# Fitting a nanobody to DNA polymerase III subunit gamma/tau

The target comes from the gamma/tau subunit of DNA polymerase III in Weeksellaceae, and may represent a single domain. Its binding site is a largely helical surface that mixes hydrophobic, polar and charged side chains.

Target sequence: MPNSHFTETDLQTEWKWFLDQIQQKDIVIYNAISGFKVHKEDEDLIRIFYPSDTAKSEFDKVSHDFLNHFRHKVHNYRFRVEYKMDAVNLKKEIVTKRSLFEKYVQINPVLKELDDLFKLDLS

Starting nanobody: EVQLVESGGGVVQPGGSLRLSCAASGFTFSDYEMSWVRQAPGKGPEWVSRIFQTGFFKYYADSVKGRFTISRDNSKNTLYLQMNSLRPEDTALYYCARWNDETGSFDSSSQGTLVTVSS

Predicted structure:
């Protein structure tokens, strides 16, 4: 049976759908994997980038579910999946979100107070 | 050796209910997507439903949606099909099948249990 062509848009659409489903079913897994990057690298190759081994371990609990969903949705059962750690680029996205928060703290000191209380709770 | 053994078939009147079970052994059940397939007398196989490895995601053929519920208990290595509001056209041999992600096909199935829906 011939495998159907799929696009980067197909992949991003179904990844976003999957994240929305996981968020409803298991927030711990969602928080671990929401920052992963999923890309089509070749006609039959998907590459998944993850920030840490701990996050990858959470994805492993549901990875079959995502891949089977996508295989059935696009009618392609031949593609391969490769995993790569990319702590640098995924960490850069986290720093950007923190930098925006710090700008808001300078404008609104109440946010600074909440951030300080949150840090104390984590210790 | 991979084994899938189903039970729960029988004769039931239209509108009735049955629950099918499929006991798995010889493999790590939680690693596999599972399906129910049926074959009516004189016809080819018809896919009925599938459930992914965690049980979070379930899919149904249009002909059974809203009436049938697939589930799994990975701690008991068992797949289930709850069939409600049964109709004469649901009469078939029902069997469970294991999906192989690496080959993109079913690689194991049970022998089947007969469900007959008649007045």
């Amino acid at each position: 049976m011939p495998n159907s062509h799929f696009t980067e848009t197909d992949l991003q659409t179904e990844w976003k759908w999957f994240l929305d489903q996981i968020q409803q079913k298991d927030i711990v897994i969602y928080n671990a994997i929401s920052g992963f990057k999923v890309h089509k690298e070749d006609e039959d190759l998907i590459r998944i980038f993850y920030p840490s081994d701990t996050a990858k371990s959470e994805f492993d609990k549901v990875s079959h579910d995502f891949l089977n969903h996508f295989r059935h949705k696009v009618h392609n059962y031949r593609f391969r999946v490769e995993y790569k750690m990319d702590a640098v680029n995924l960490k850069k996205e986290i720093v950007t979100k923190r930098s925006l928060f710090e700008k808001y703290v300078q404008i609104n000191p109440v946010l600074k107070e909440l951030d300080d209380l949150f840090k104390l709770d984590l210790s | 050796e991979v084994q899938l053994v189903e039970s729960g078939g029988g004769v039931v009147q239209p509108g009735g209910s049955l629950r099918l079970s499929c006991a798995a052994s010889g493999f790590t059940f939680s690693d596999y997507e599972m399906s129910w397939v049926r074959q009516a007398p004189g016809k080819g196989p018809e896919w009925v439903s599938r459930i992914f490895q965690t049980g979070f995601f379930k899919y149904y053929a249009d002909s059974v949606k809203g009436r049938f519920t697939i589930s799994r208990d990975n701690s008991k290595n068992t797949l289930y099909l709850q069939m409600n509001s049964l109709r004469p056209e649901d009469t078939a041999l029902y069997y469970c099948a294991r999906w192989n992600d690496e080959t993109g096909s079913f690689d194991s199935s049970s022998q089947g249990t007969l469900v007959t829906v008649s007045s």

Every structure and outcome here is computed, and none is measured in an experiment. Numbering runs sequentially along each chain, without an antibody scheme. Each step mutates the working design, meaning the best binder so far, and is compared with it.

## 1. F52R, F57Y and W99L

What happens when F52R, F57Y and W99L replace three binder aromatics? F52 rests against target D65, N68, H69 and H72, F57 against W17, F18, Q21, I22, K25 and D65, and W99 against H72 and Y77.

The variant is predicted to bind far more weakly and has no reliable placement on the target. Disrupted packing is plausible, but no single mutation can be blamed.

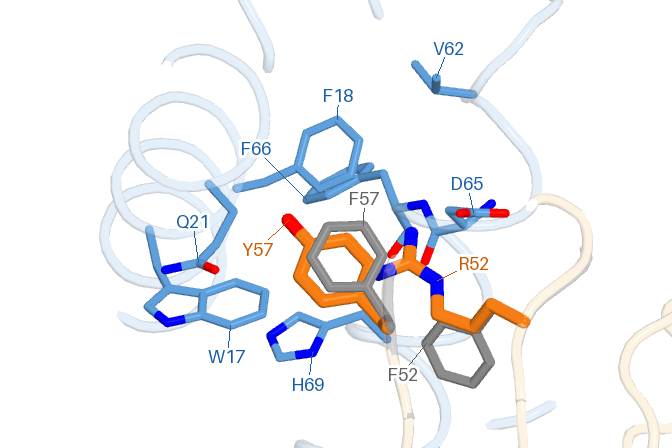
F57Y and F52R laid onto the earlier pose near target W17, F18, D65 and H69, with old side chains gray, new ones orange and target residues blue. Here and below, any dashes link polar atoms that lie close in one sampled model; the text goes by what most predictions agree on, which may be fewer bonds.

## 2. F56Y

Binder F56, in the CDR2 loop, touches target I22, K25 and V62, with a backbone hydrogen bond to K25. What does adding a hydroxyl through F56Y do?

It is predicted to boost binding, and Y56 joins the working design. Tyrosine lies against target K25 and D26 and hydrogen-bonds to D26. The gain probably comes from offering that carboxylate a donor while keeping a ring.

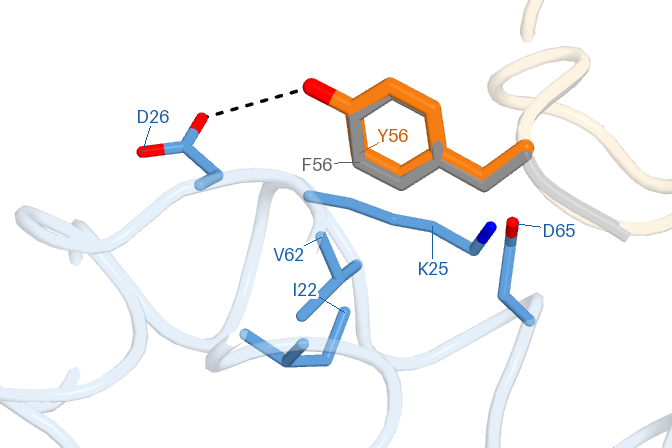
F56Y beside target I22, K25, D26 and V62.

## 3. R50V

Binder R50 leans on target H72 and hydrogen-bonds to it. How does a small hydrophobic replacement, R50V, fare?

This mutation is predicted to diminish binding greatly, so arginine stays. V50 makes no lasting contact with the target, probably because it is too short to reach the histidine.

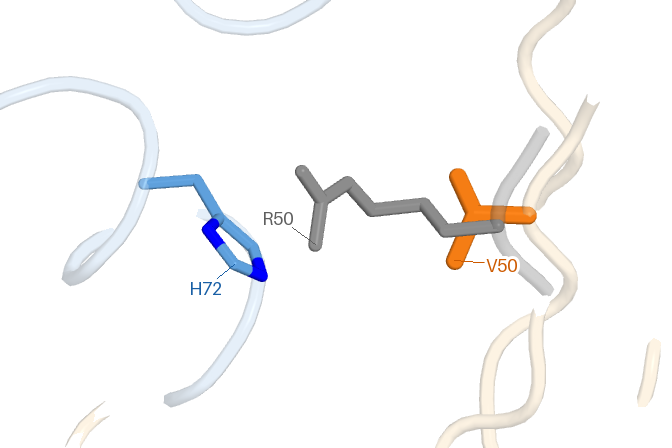
R50V with target H72.

## 4. T54K, Y56N and W99M

What do T54K, Y56N and W99M do together? Binder T54 touches target V62 and hydrogen-bonds to D65, Y56 engages K25 and D26, and W99 lies against H72 and Y77.

Much weaker binding is predicted, and no dependable pose emerges. Losing two rings and the threonine hydroxyl may undo several parts of the interface at once.

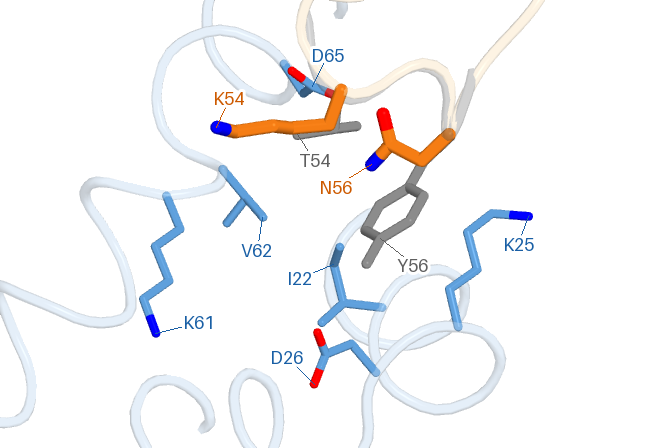
Y56N and T54K laid onto the earlier pose near target K25, D26, V62 and D65.

## 5. D101N

In CDR3, binder D101 hydrogen-bonds to target N68 and forms a salt bridge with R71. What follows when D101N removes its charge?

Predicted binding is essentially unchanged, and the working design keeps D101. Asparagine preserves the bond to N68 and settles against R71, which suggests that the salt bridge adds little net benefit.

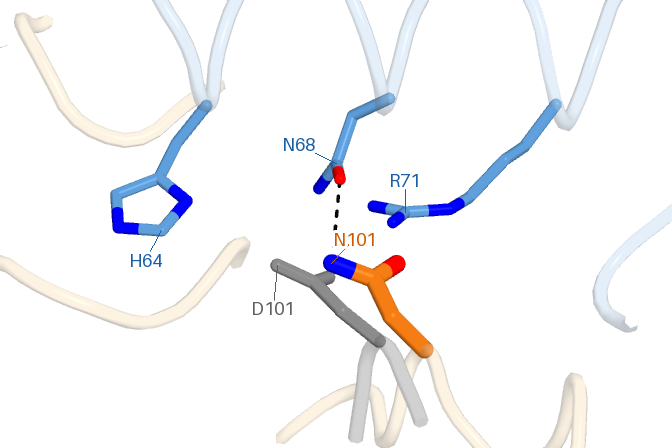
D101N beside target H64, N68 and R71.

## 6. D31N

Binder D31, in CDR1, only grazes target H64. What does the same exchange, D31N, do here?

The variant is predicted to bind about as tightly and is not kept. N31 also just brushes H64, so this position seems too peripheral for its charge to matter much.

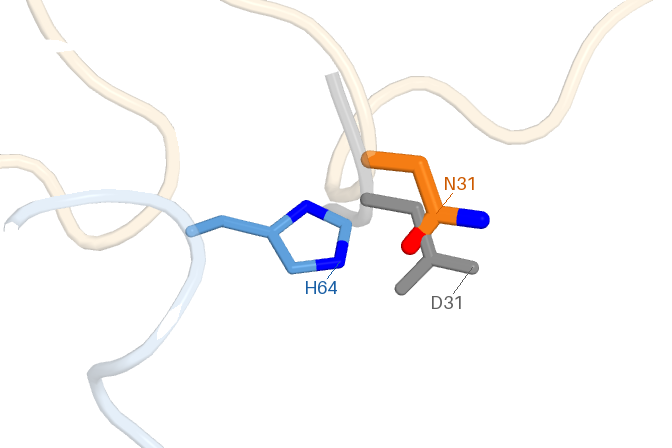
D31N near target H64.

## 7. R50T

How does R50T compare with the binder's arginine, which touches and hydrogen-bonds to target H72?

The threonine variant is predicted to bind far more weakly. T50 finds no stable partner, while binder D101 loses its hydrogen bond to target N68 and gains packing against R71. As with valine, insufficient reach is a likely cause.

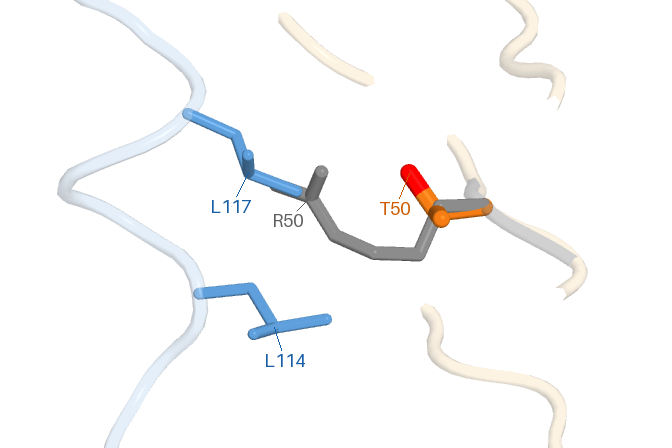
R50T, with the old binder laid onto the new pose and target L114 and L117 drawn.

## 8. E33H

Binder E33 hydrogen-bonds to target N68 and H72 and also rests against H72. What happens when E33H puts a ring there?

The mutation is predicted to diminish binding sharply. H33 hardly reaches N68, and binder R50 and F52 stop packing against H72. Target I22 also trades its contact with binder F57 for one with Y56. Glutamate's carboxylate probably anchors this region in a way histidine cannot copy.

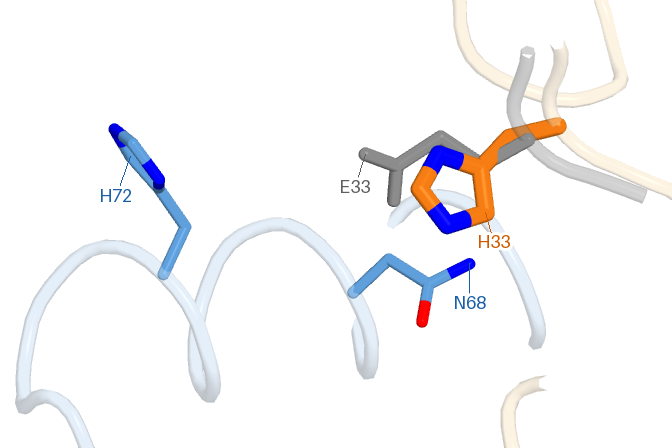
E33H with target N68 and H72.

## 9. F52N, T54V and G104P

Where do F52N, T54V and G104P lead? Binder F52 covers target D65, N68, H69 and H72, T54 meets V62 and bonds to D65, and G104 skims Y77.

Predicted binding stays about level, and the working design stands. N52 hydrogen-bonds to D65, V54 has no persistent contact, and P104 lies against R71 and Y77. Binder W99 gains a hydrogen bond to target N68, while binder E33, R50 and Q53 give up interactions. Gains may be offsetting losses, so these mutations need not be individually neutral.

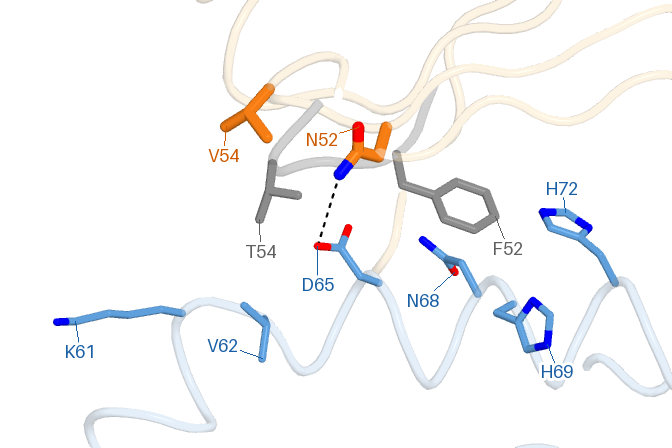
F52N and T54V near target V62, D65, N68, H69 and H72.

## 10. F52S, T54R and Y56F

Binder F52 sits on the target helix from D65 to H72, T54 meets V62 and D65, and Y56 meets K25 and D26. What comes of F52S, T54R and Y56F?

Together they are predicted to diminish binding greatly. S52 hydrogen-bonds to target D65 and R54 to the backbone of K61, while F56 returns to I22, K25 and V62. The bond to D26 disappears, as do the contacts of binder E33 with N68 and F57 with I22. The new interactions apparently cannot repay these losses.

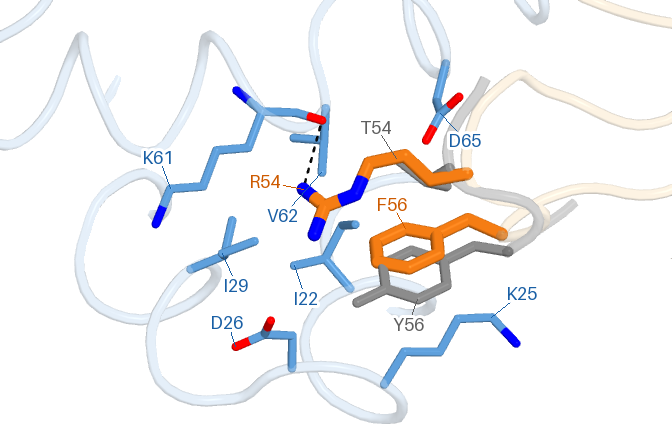
Y56F and T54R among target I22, K25, D26, K61, V62 and D65.

## 11. T54Y, D101Q and G104Y

What if T54Y, D101Q and G104Y enlarge three binder residues? T54 contacts target V62 and D65, D101 pairs with N68 and R71, and G104 brushes Y77.

The variant is predicted to bind much more weakly, with no trustworthy bound arrangement. Crowding is possible, but there are no reliable contacts to establish the cause.

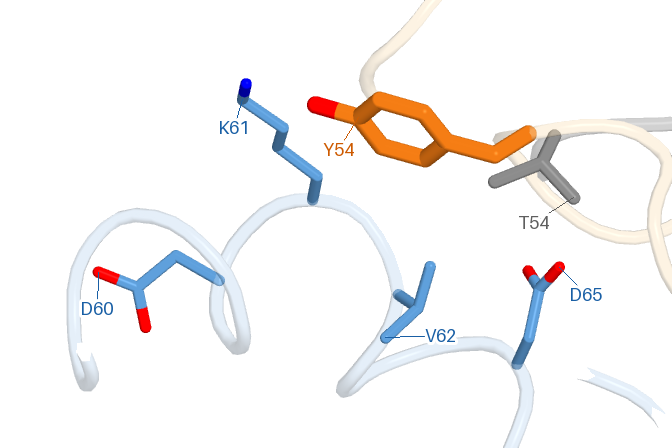
T54Y near target D60, K61, V62 and D65.

## 12. Y56I

Binder Y56 lies along target K25 and D26 and hydrogen-bonds to D26. How does a branched aliphatic side chain, Y56I, compare?

Far weaker binding is predicted, and the binder cannot be placed with confidence. Isoleucine lacks both the ring and the hydroxyl, and both losses may contribute. Tyrosine stays.

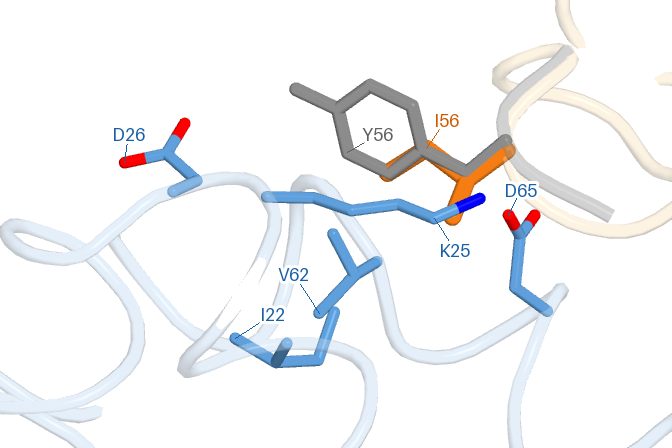
Y56I near target I22, K25, D26 and V62.

## 13. D101N, E102D and G104A

What do three modest CDR3 mutations, D101N, E102D and G104A, add up to? Binder D101 engages target N68 and R71, whereas E102 and G104 only graze Y77.

The combination is predicted to bind more tightly and becomes the working design. N101 bonds to N68 and rests on R71, D102 brushes target M1, and A104 nestles against target P2 and Y77. Binder Q53 loses its hydrogen bond to N68. Since D101N alone changes little, alanine's packing is a plausible contributor, though it is not isolated here.

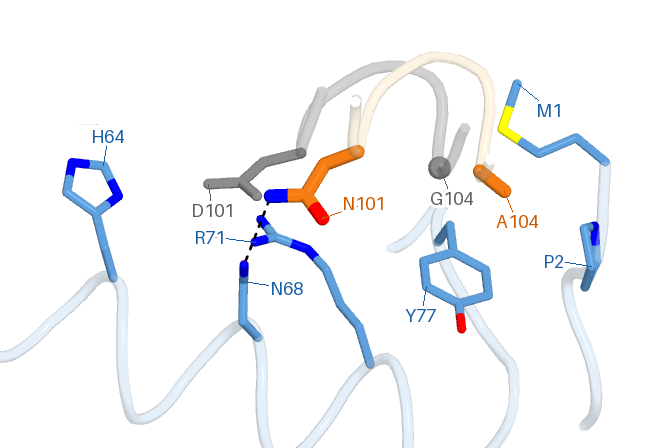
D101N and G104A with target M1, P2, N68, R71 and Y77.

## 14. A104S

Binder A104 touches target P2 and Y77. What does an added hydroxyl, through A104S, bring?

It is predicted to diminish binding, so alanine remains. Serine keeps the contact with Y77 but loses P2, suggesting that these rings prefer a nonpolar neighbor.

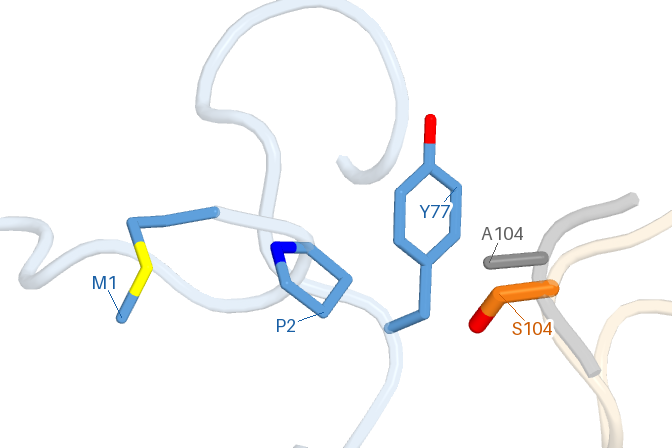
A104S beside target M1, P2 and Y77.

## 15. Y56I with the altered CDR3

Binder Y56 now touches target K25, D26 and V62, with a hydrogen bond to D26 and a backbone one to K25. How does Y56I behave in this setting?

Again the variant is predicted to bind far more weakly. I56 retains its interactions with K25 but loses D26 and V62, and binder F57 no longer rests on K25. Tyrosine's length and hydroxyl probably let it span a patch that isoleucine cannot.

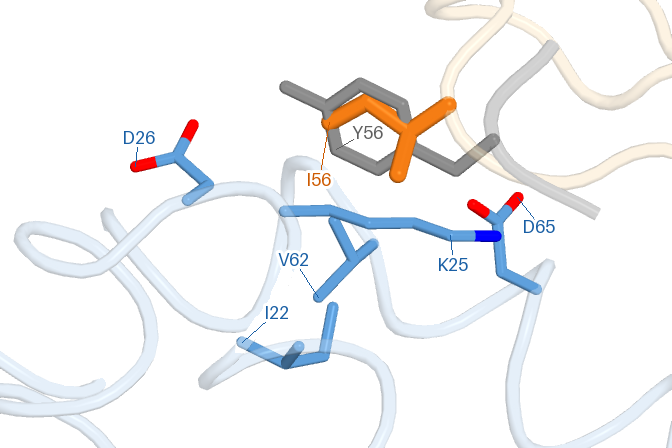
Y56I with target I22, K25, D26, V62 and D65.

## 16. F52L

Binder F52 lies against target D65, N68, H69 and H72. What happens when F52L exchanges its ring for a smaller hydrophobic group?

The mutation is predicted to boost binding greatly and enters the working design. L52 keeps D65, N68 and H69 but releases H72, while binder A104 gains contact with target M1. Leucine may seat more comfortably on the helix, although the contacts alone do not explain so large a gain.

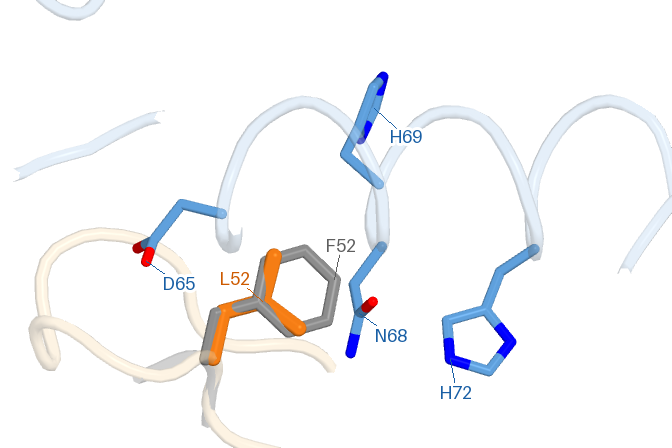
F52L beside target D65, N68, H69 and H72.

## 17. L52I

Binder L52 meets target D65, N68 and H69. What does L52I, the same atoms with different branching, do?

The isomer is predicted to bind much more weakly and has no convincing pose, so leucine is retained. Branching next to the backbone may disturb the loop or its fit against the helix.

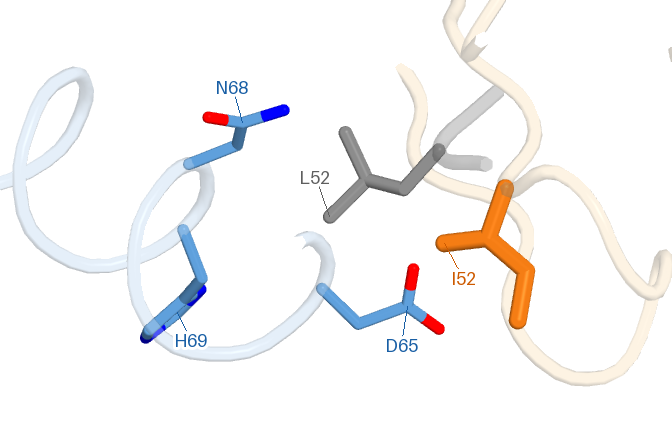
L52I near target D65, N68 and H69.

## What the target asks of a binder

The best design is the one from step 16. It carries F52L, F56Y, D101N, E102D and G104A, has a confidently modelled interface, and is predicted to bind far more tightly than the start.

Final nanobody: EVQLVESGGGVVQPGGSLRLSCAASGFTFSDYEMSWVRQAPGKGPEWVSRILQTGYFKYYADSVKGRFTISRDNSKNTLYLQMNSLRPEDTALYYCARWNNDTASFDSSSQGTLVTVSS

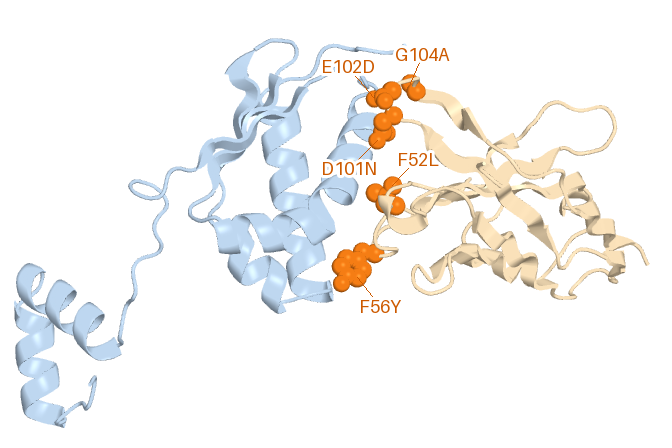
The final complex, with the target pale blue, the binder pale orange and side chains that differ from the start as orange spheres.

Along the target helix bearing D65, N68, H69 and H72, the predictions favor leucine at binder position 52, surrounded by polar partners. Binder E33 offers a carboxylate to N68 and H72, and the long R50 reaches H72. Binder Q53 and T54 hydrogen-bond to D65, and Y59 to H69, though none of these three is tested alone.

Beside target K25 and D26, the predictions favor tyrosine at binder position 56, for both its ring and its hydroxyl. Binder F57 covers the hydrophobic patch of target W17, F18 and I22, and binder W99 spans H72 and Y77, but these aromatics are changed only in combinations. Binder position 101 accepts aspartate or asparagine facing target N68 and R71, while at 104 alanine is preferred to serine near target Y77.

The predictions argue against short side chains at binder position 50, histidine at 33, isoleucine at 52 or 56, and replacing several interface aromatics at once.